The target was the NIF system FeS cluster assembly NifU C-terminal domain-containing protein.

Target sequence: MPELKDKITDRLNELRTFLQSDGGDLEIIAIEGKVVRLKLRGACGGCPHAAMTIKNGLERVLREEIDPEIVIERVI

Starting nanobody, numbered sequentially along the chain: QLQLVESGGGLVQAGGSMRLSCAASGSILLGYIGWHRQAPGKQRELVAAIEGDEITYDDSVKGRFTISRDNTKNTVYLQMNSLKVEDTAVYYCARENLFRPGGFYWGQGTQVTVSS

Backbone model:
């Protein structure tokens, strides 16, 4: 579990560069088992469609590279 | 340094095949990535795109063109089969800005010329 949390954290921090280059960012709120709670921040910080696209993309990357059971939950 | 670099274009006979490549710096993993084309005197039009697990094709290329993505090489491909003279265009790789829907980043384009 701690090793999984570290892998998730490290990969999310790497992905932050892509968000930052587009004018946004993410903040990790908590990682509990395979559930990752994060907040999206950026120029369009409250855009529901963009937020869903980014959340789904991040989730897909984590599932493909780390563990297929990972779930991202957005904190508003 | 967000760059999209297309390659693989050239001259090909009608009925032939060609594969285009687009090398990108990372961002193709999270959002829309796709191919657009612009024939002389015409507006740029969507050819094929990937968003997550969903793939979209323009009706004019459906069944002939295939878009795919290699995440390990951060590259998107367009396999073009059964090419027609009407497919002649500059082909652009494009991705949508993650935080500004409708805003696109574009490559320089690669020319595809289909001769009869």

All structures and binding effects here were predicted by computation, and none was measured experimentally.

## Mutant 1: p.Leu30Phe

With p.Leu30Phe in CDR1, binding was predicted to be comparable to that of the starting design, which remained the parent. Leu30 had rested against target Phe18, Gly57 and Leu58. The ring kept the last two and exchanged Phe18 for Leu19 and Ile54. Elsewhere, the binder gained packing but lost hydrogen bonds to target Asp22 and Glu64, so gains and losses may have cancelled.

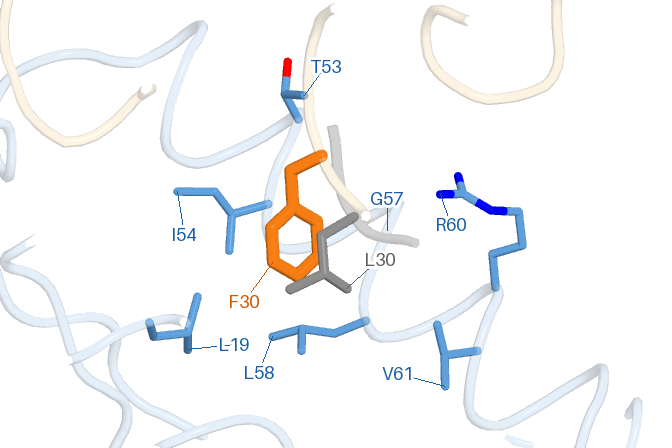
The p.Leu30Phe site, with the old side chain gray, the new one orange and target residues blue, including Leu19, Ile54, Gly57 and Leu58. Dashes in these pictures mark polar contacts in a single prediction; only those that persist from model to model count as bonds in the text.

## Mutant 2: p.Arg95Lys

The p.Arg95Lys mutant looked like a worse binder than the parent in the predictions. Arg95, in CDR3, had formed a salt bridge with target Asp22. Lysine kept the charge, but its shorter reach and single amino group may have served less well. The mutant could not be placed reliably on the target, leaving that explanation uncertain.

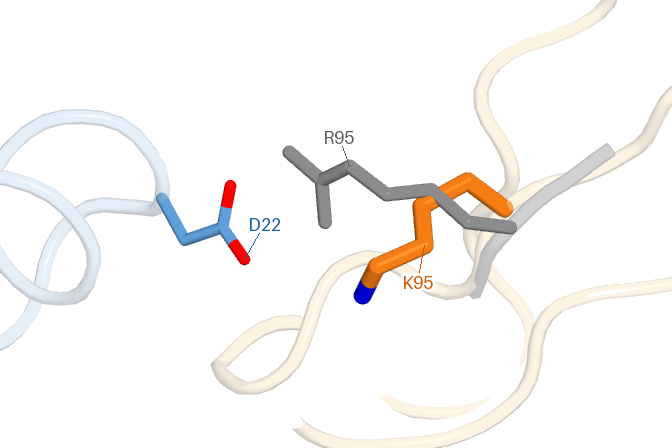
The p.Arg95Lys substitution beside target Asp22.

## Mutant 3: p.Leu98Lys

Upon p.Leu98Lys in CDR3, the complex was expected to form less readily. Leu98 had packed against target Asp22 and Ile54, with its backbone hydrogen-bonded to Asp22. No dependable binding arrangement emerged for lysine. Despite the nearby acid, a charged tip probably suited the nonpolar surface around target Ile54 poorly.

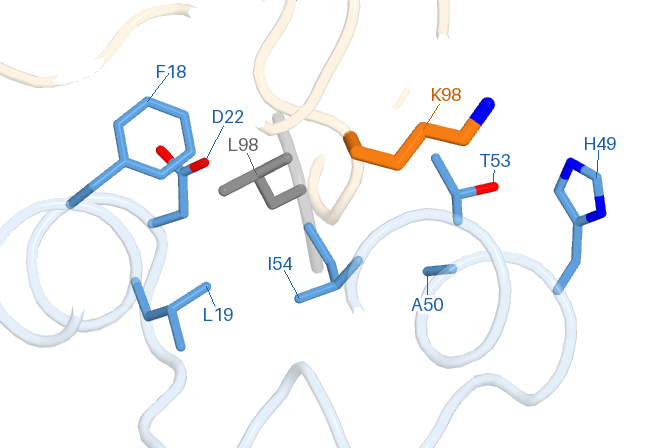
The p.Leu98Lys site with target residues including Phe18, Asp22 and Ile54.

## Mutant 4: p.Asn97Ile

The p.Asn97Ile substitution yielded a binder predicted to grip the target less firmly than the parent. Asn97, in CDR3, had lain against target Asp22, whereas the mutant's contacts could not be assigned with confidence. A branched, nonpolar side chain may have crowded the loop or shielded the aspartate from water without offering it a polar partner.

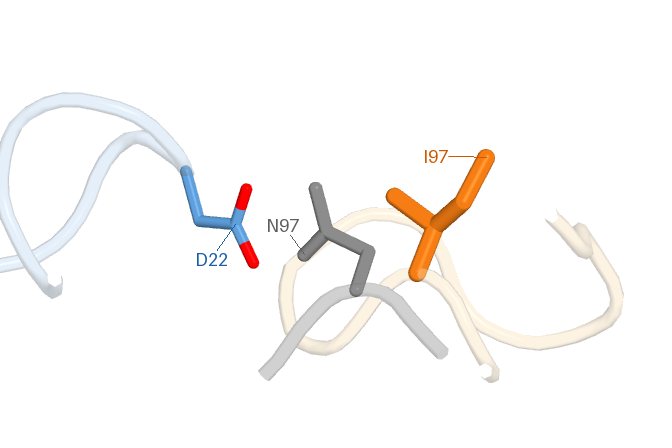
The p.Asn97Ile substitution next to target Asp22.

## Mutant 5: p.Phe104Tyr

Carrying p.Phe104Tyr, the binder was essentially unchanged in predicted binding, and the parent was retained. Neither ring at this CDR3 position made a consistent contact with the target, so the added hydroxyl presumably had little to contribute.

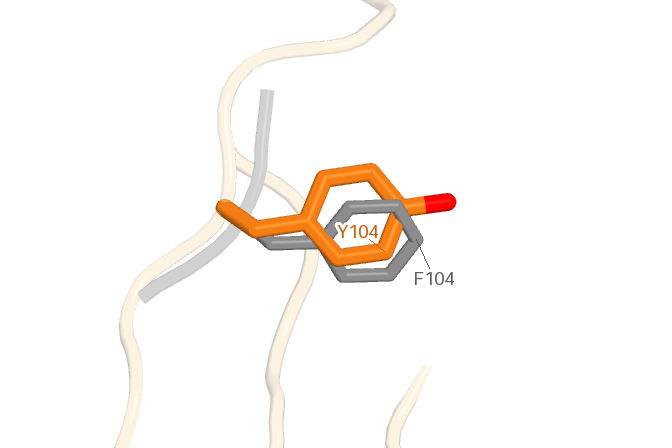
The p.Phe104Tyr site, with no target residue near enough to draw.

## Mutant 6: p.Leu29Val

With p.Leu29Val in CDR1, binding was expected to be comparable, and the substitution was not kept. Like leucine, valine touched target Val61 and made a backbone hydrogen bond to target Arg60. A shorter nonpolar side chain apparently sufficed in this parent.

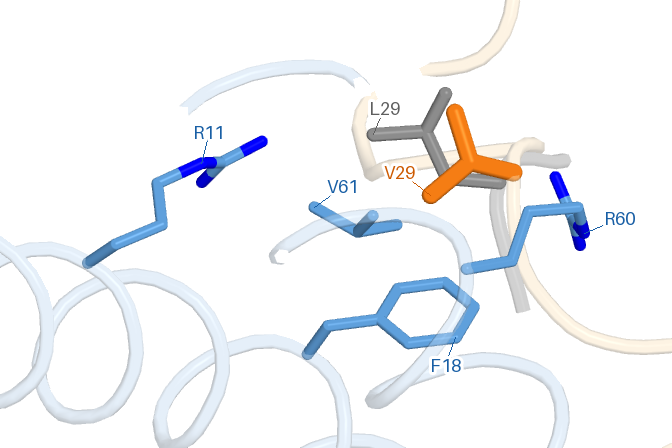
The p.Leu29Val site with target Arg11, Phe18, Arg60 and Val61.

## Mutant 7: p.Phe99Glu

The p.Phe99Glu mutant looked like a far worse binder than the parent when modelled. The CDR3 ring had covered target Leu19, Asp22, Gly23, Gly24 and Ile54, and the mutant had no trustworthy placement. Glutamate probably imposed two costs, removing a broad nonpolar surface and bringing a negative charge close to target Asp22.

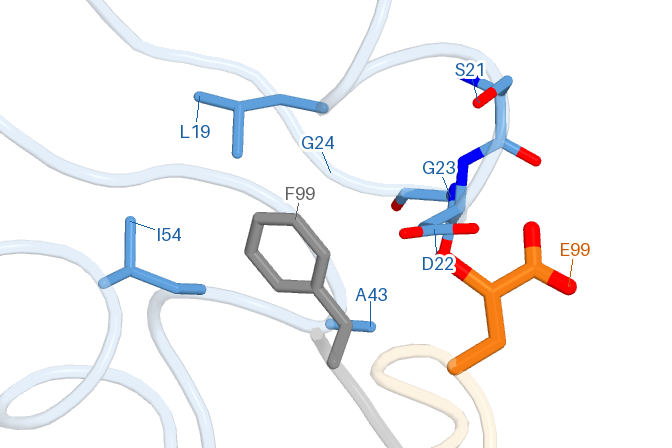
The p.Phe99Glu site with target residues including Leu19, Asp22, Gly23, Gly24 and Ile54.

## Mutant 8: p.Leu30Arg

Upon p.Leu30Arg, the complex was predicted to form much less readily. Leu30 had occupied the nonpolar patch of target Phe18, Gly57 and Leu58, but where arginine would settle was unclear. Since phenylalanine had been tolerated here, charge seemed a likelier problem than bulk, especially with the target's own Arg60 nearby.

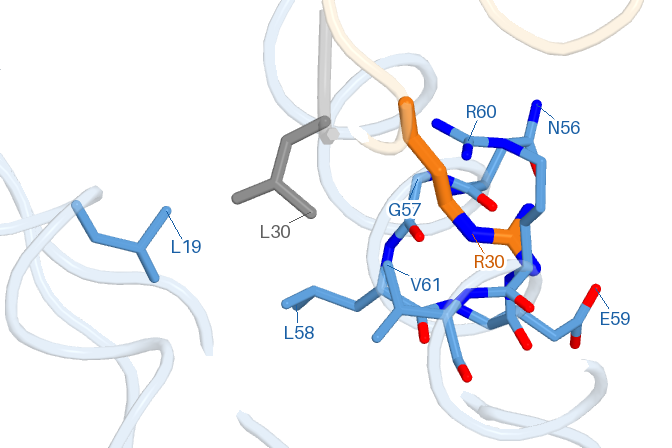
The p.Leu30Arg mutant overlaid on the parent's pose, with target residues including Gly57, Leu58 and Arg60.

## Mutant 9: p.Asp53Glu

The p.Asp53Glu substitution in CDR2 yielded a binder computed to grip about as firmly as the parent, which stayed in place. Asp53 had only grazed target Arg60. Although longer, glutamate established no lasting contact, consistent with a peripheral role for this position.

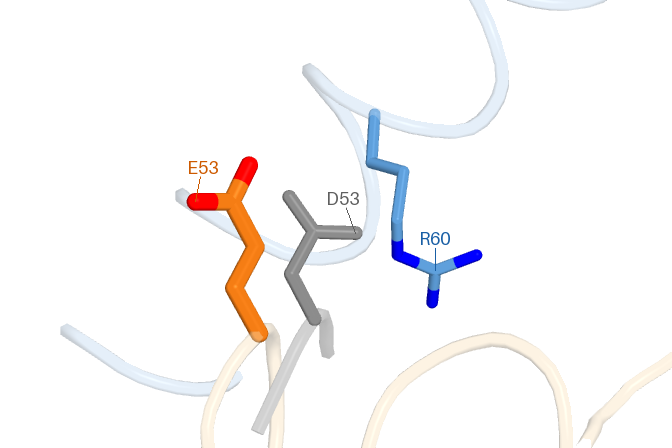
The p.Asp53Glu substitution near target Arg60.

## Mutant 10: p.Leu29Ala

Carrying p.Leu29Ala, the binder was about unchanged in predicted binding and did not replace the parent. Alanine lost the contact with target Val61 but preserved the backbone hydrogen bond to target Arg60. As the valine mutant had suggested, this side chain seemed to add little in the starting design.

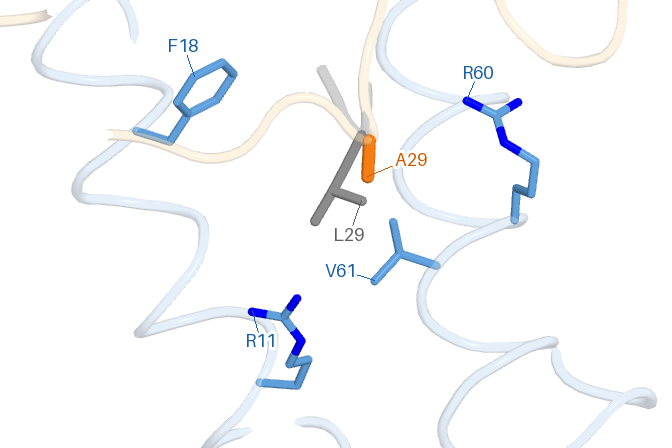
The p.Leu29Ala site with target Arg11, Phe18, Arg60 and Val61.

## Mutant 11: p.Asn97Gly

With p.Asn97Gly, binding was predicted to be far better, and this mutant became the parent. Where asparagine had pressed against target Asp22, glycine only brushed it. Binder Leu2 gained packing against target Phe18 and Asp22, and binder Leu29 against target Arg60, although binder Arg95 lost its salt bridge.

Glycine has no side chain and permits unusual backbone angles, so it may have let the binder settle more snugly. That reading also fitted the poorer result with bulky isoleucine.

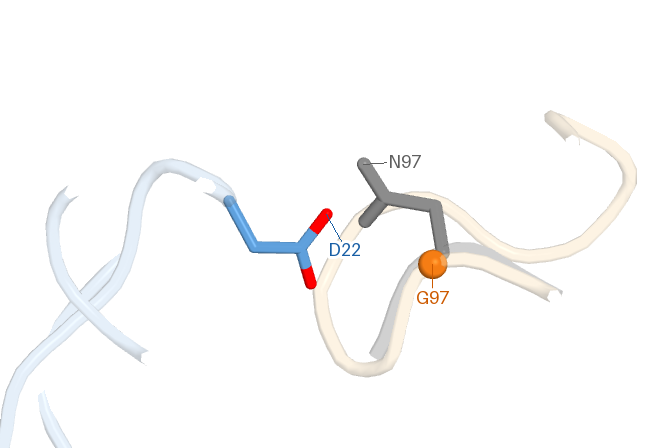
The p.Asn97Gly substitution beside target Asp22.

## Mutant 12: p.Leu29Ala

Made in the Gly97 parent, the p.Leu29Ala mutant looked like a far worse binder in the predictions. Leu29 had by now been lying against target Arg60, Val61 and Glu64. Alanine kept only the Val61 contact and the backbone hydrogen bond to Arg60. Binder Leu30 also shifted from target Phe18 to Leu19, and binder Leu2 lost target Asp22.

A previously neutral substitution had become costly, perhaps because the new fit relied more on Leu29. Tolerance in one parent did not guarantee tolerance in the next.

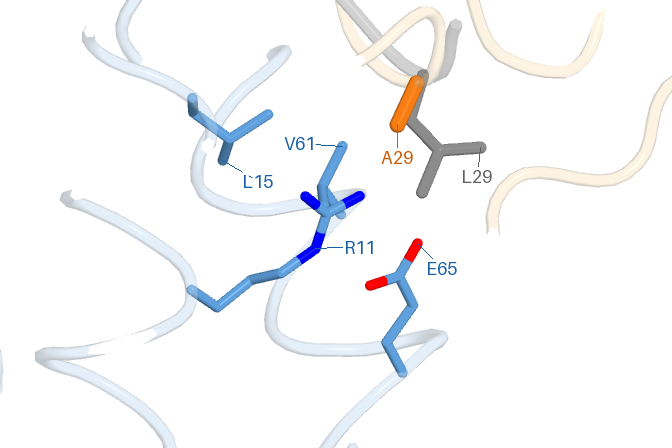
The p.Leu29Ala site, with the parent overlaid on the mutant's pose, near target Arg11, Leu15, Val61 and Glu65.

## Mutant 13: p.Arg100Ala

Upon p.Arg100Ala in CDR3, the complex was expected to form less readily. Arg100 had hydrogen-bonded to the backbone of target Asp22. Alanine scarcely reached that residue, and binder Leu2 lost its packing there too. The long, hydrogen-donating side chain may have helped secure this part of the interface.

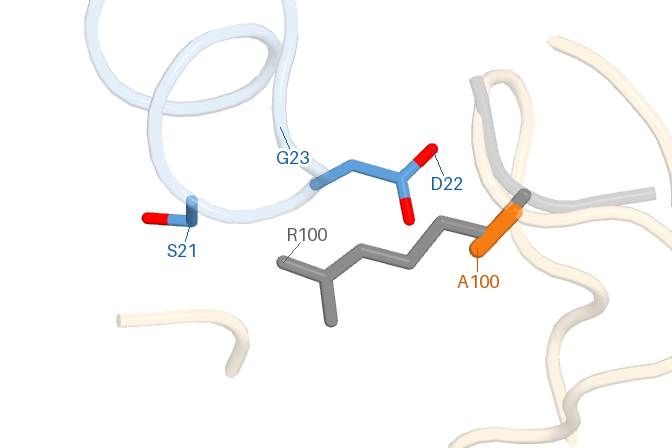
The p.Arg100Ala site with target Ser21, Asp22 and Gly23.

## Mutant 14: p.Gly26Tyr

The p.Gly26Tyr substitution in CDR1 yielded a binder predicted to hold the target less firmly than the parent. Gly26 had skimmed target Arg11, Leu15 and Phe18. Tyrosine packed against Phe18, but binder Arg95 lost its own contact with that ring, and binder Leu2 lost target Ser21 and Asp22. The added bulk may have displaced more useful contacts than it supplied.

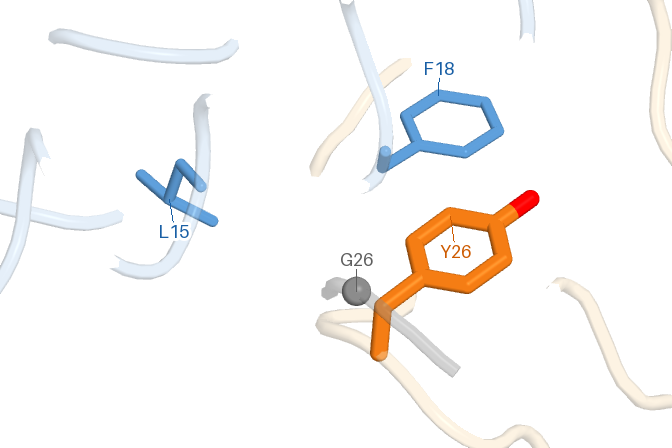
The p.Gly26Tyr substitution beside target Leu15 and Phe18.

## Mutant 15: p.Leu98Ala

Carrying p.Leu98Ala, the binder was severely impaired in predicted binding. In the parent, Leu98 had contacted target Phe18 and Ile54 and made a backbone hydrogen bond to target Asp22. The mutant gave no reliable bound structure. Because alanine could in principle make the same backbone bond, the missing nonpolar bulk was the likelier cause.

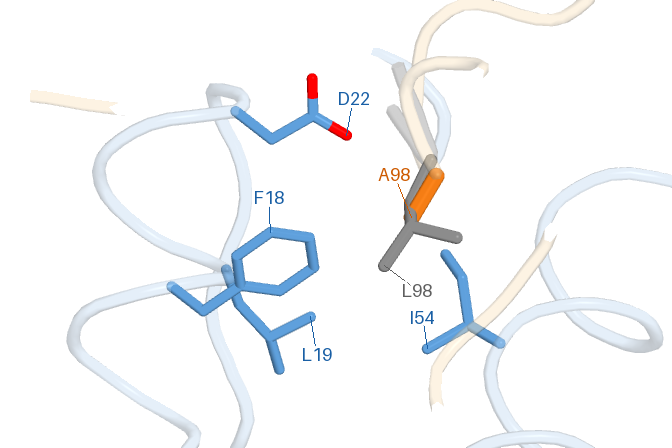
The p.Leu98Ala site with target Phe18, Leu19, Asp22 and Ile54.

## Mutant 16: p.Gly103Tyr

With p.Gly103Tyr in CDR3, binding was expected to be better, and the substitution joined Gly97 in a new parent. Neither glycine nor tyrosine touched the target consistently, so the contacts did not explain the gain. An effect on loop shape was possible but unproven.

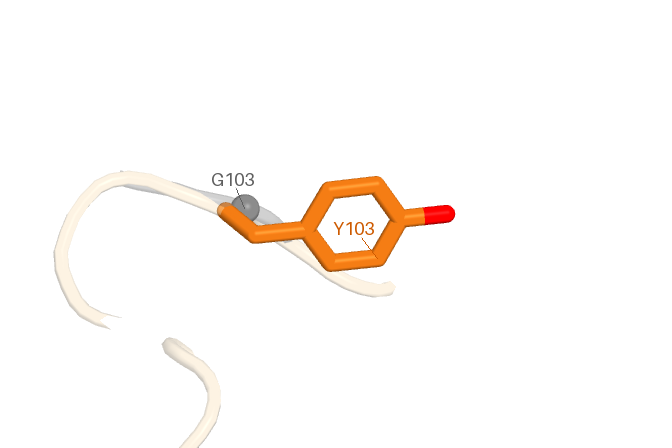
The p.Gly103Tyr site, with no target residue close enough to show.

## Mutant 17: p.Tyr105Trp

The p.Tyr105Trp mutant looked like a worse binder than the parent when modelled and was not kept. Tyr105, in CDR3, had both hydrogen-bonded to target Asp22 and packed against it. Tryptophan retained a hydrogen bond but lost the packing, and binder Arg100 also stopped packing there. The larger ring may have fitted this crowded site less closely.

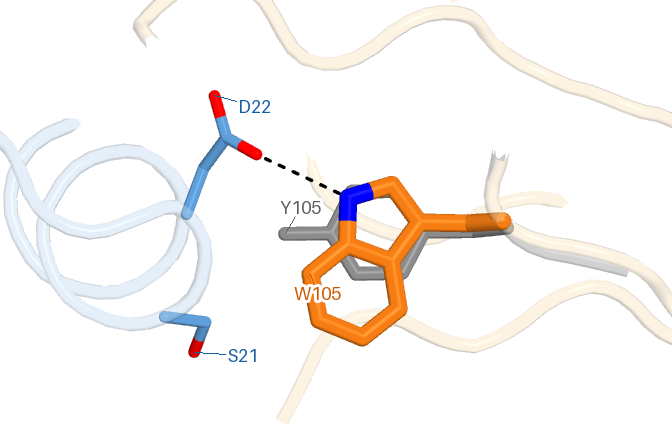
The p.Tyr105Trp substitution near target Ser21 and Asp22.

## The resulting design and the target's preferences

The best design carried p.Asn97Gly+p.Gly103Tyr. It was predicted to bind far better than the starting nanobody, and its interface was modelled with moderate confidence.

Final sequence: QLQLVESGGGLVQAGGSMRLSCAASGSILLGYIGWHRQAPGKQRELVAAIEGDEITYDDSVKGRFTISRDNTKNTVYLQMNSLKVEDTAVYYCAREGLFRPGYFYWGQGTQVTVSS

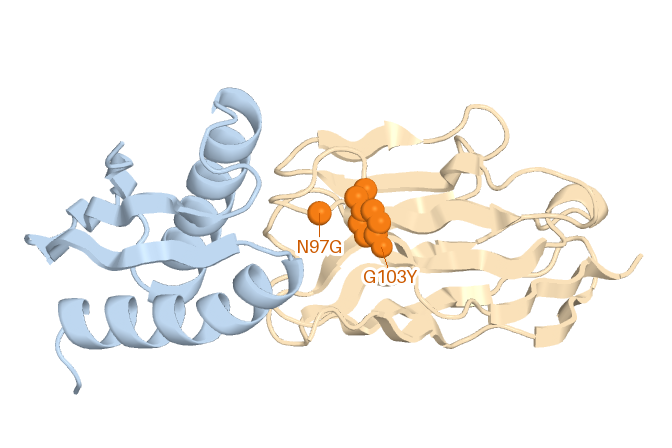
The whole final complex, with the target pale blue, the binder pale orange and side chains that differ from the start as orange spheres.

The predictions favored a binder that surrounded target Asp22 with hydrogen bonds while covering the nonpolar surface beside it. In CDR3, Leu98 and Phe99 did both, bonding to Asp22 through their backbones and laying large hydrophobic side chains against target Ile54. Binder Arg100 and Tyr105 added hydrogen bonds to the same aspartate. Glycine was preferred at binder position 97, arginine over lysine at 95 in the starting design, and tyrosine at 103 for reasons the contacts did not reveal.

In CDR1, the predictions favored hydrophobic side chains: Leu30 against target Phe18, Gly57, Leu58 and Val61 and, once Gly97 was present, Leu29 against target Arg60, Val61 and Glu64. They disfavored the charged residues tried at binder positions 30, 98 and 99, trimming positions 29, 98 or 100 to alanine in the Gly97 parent, and added bulk at 26, 97 or 105.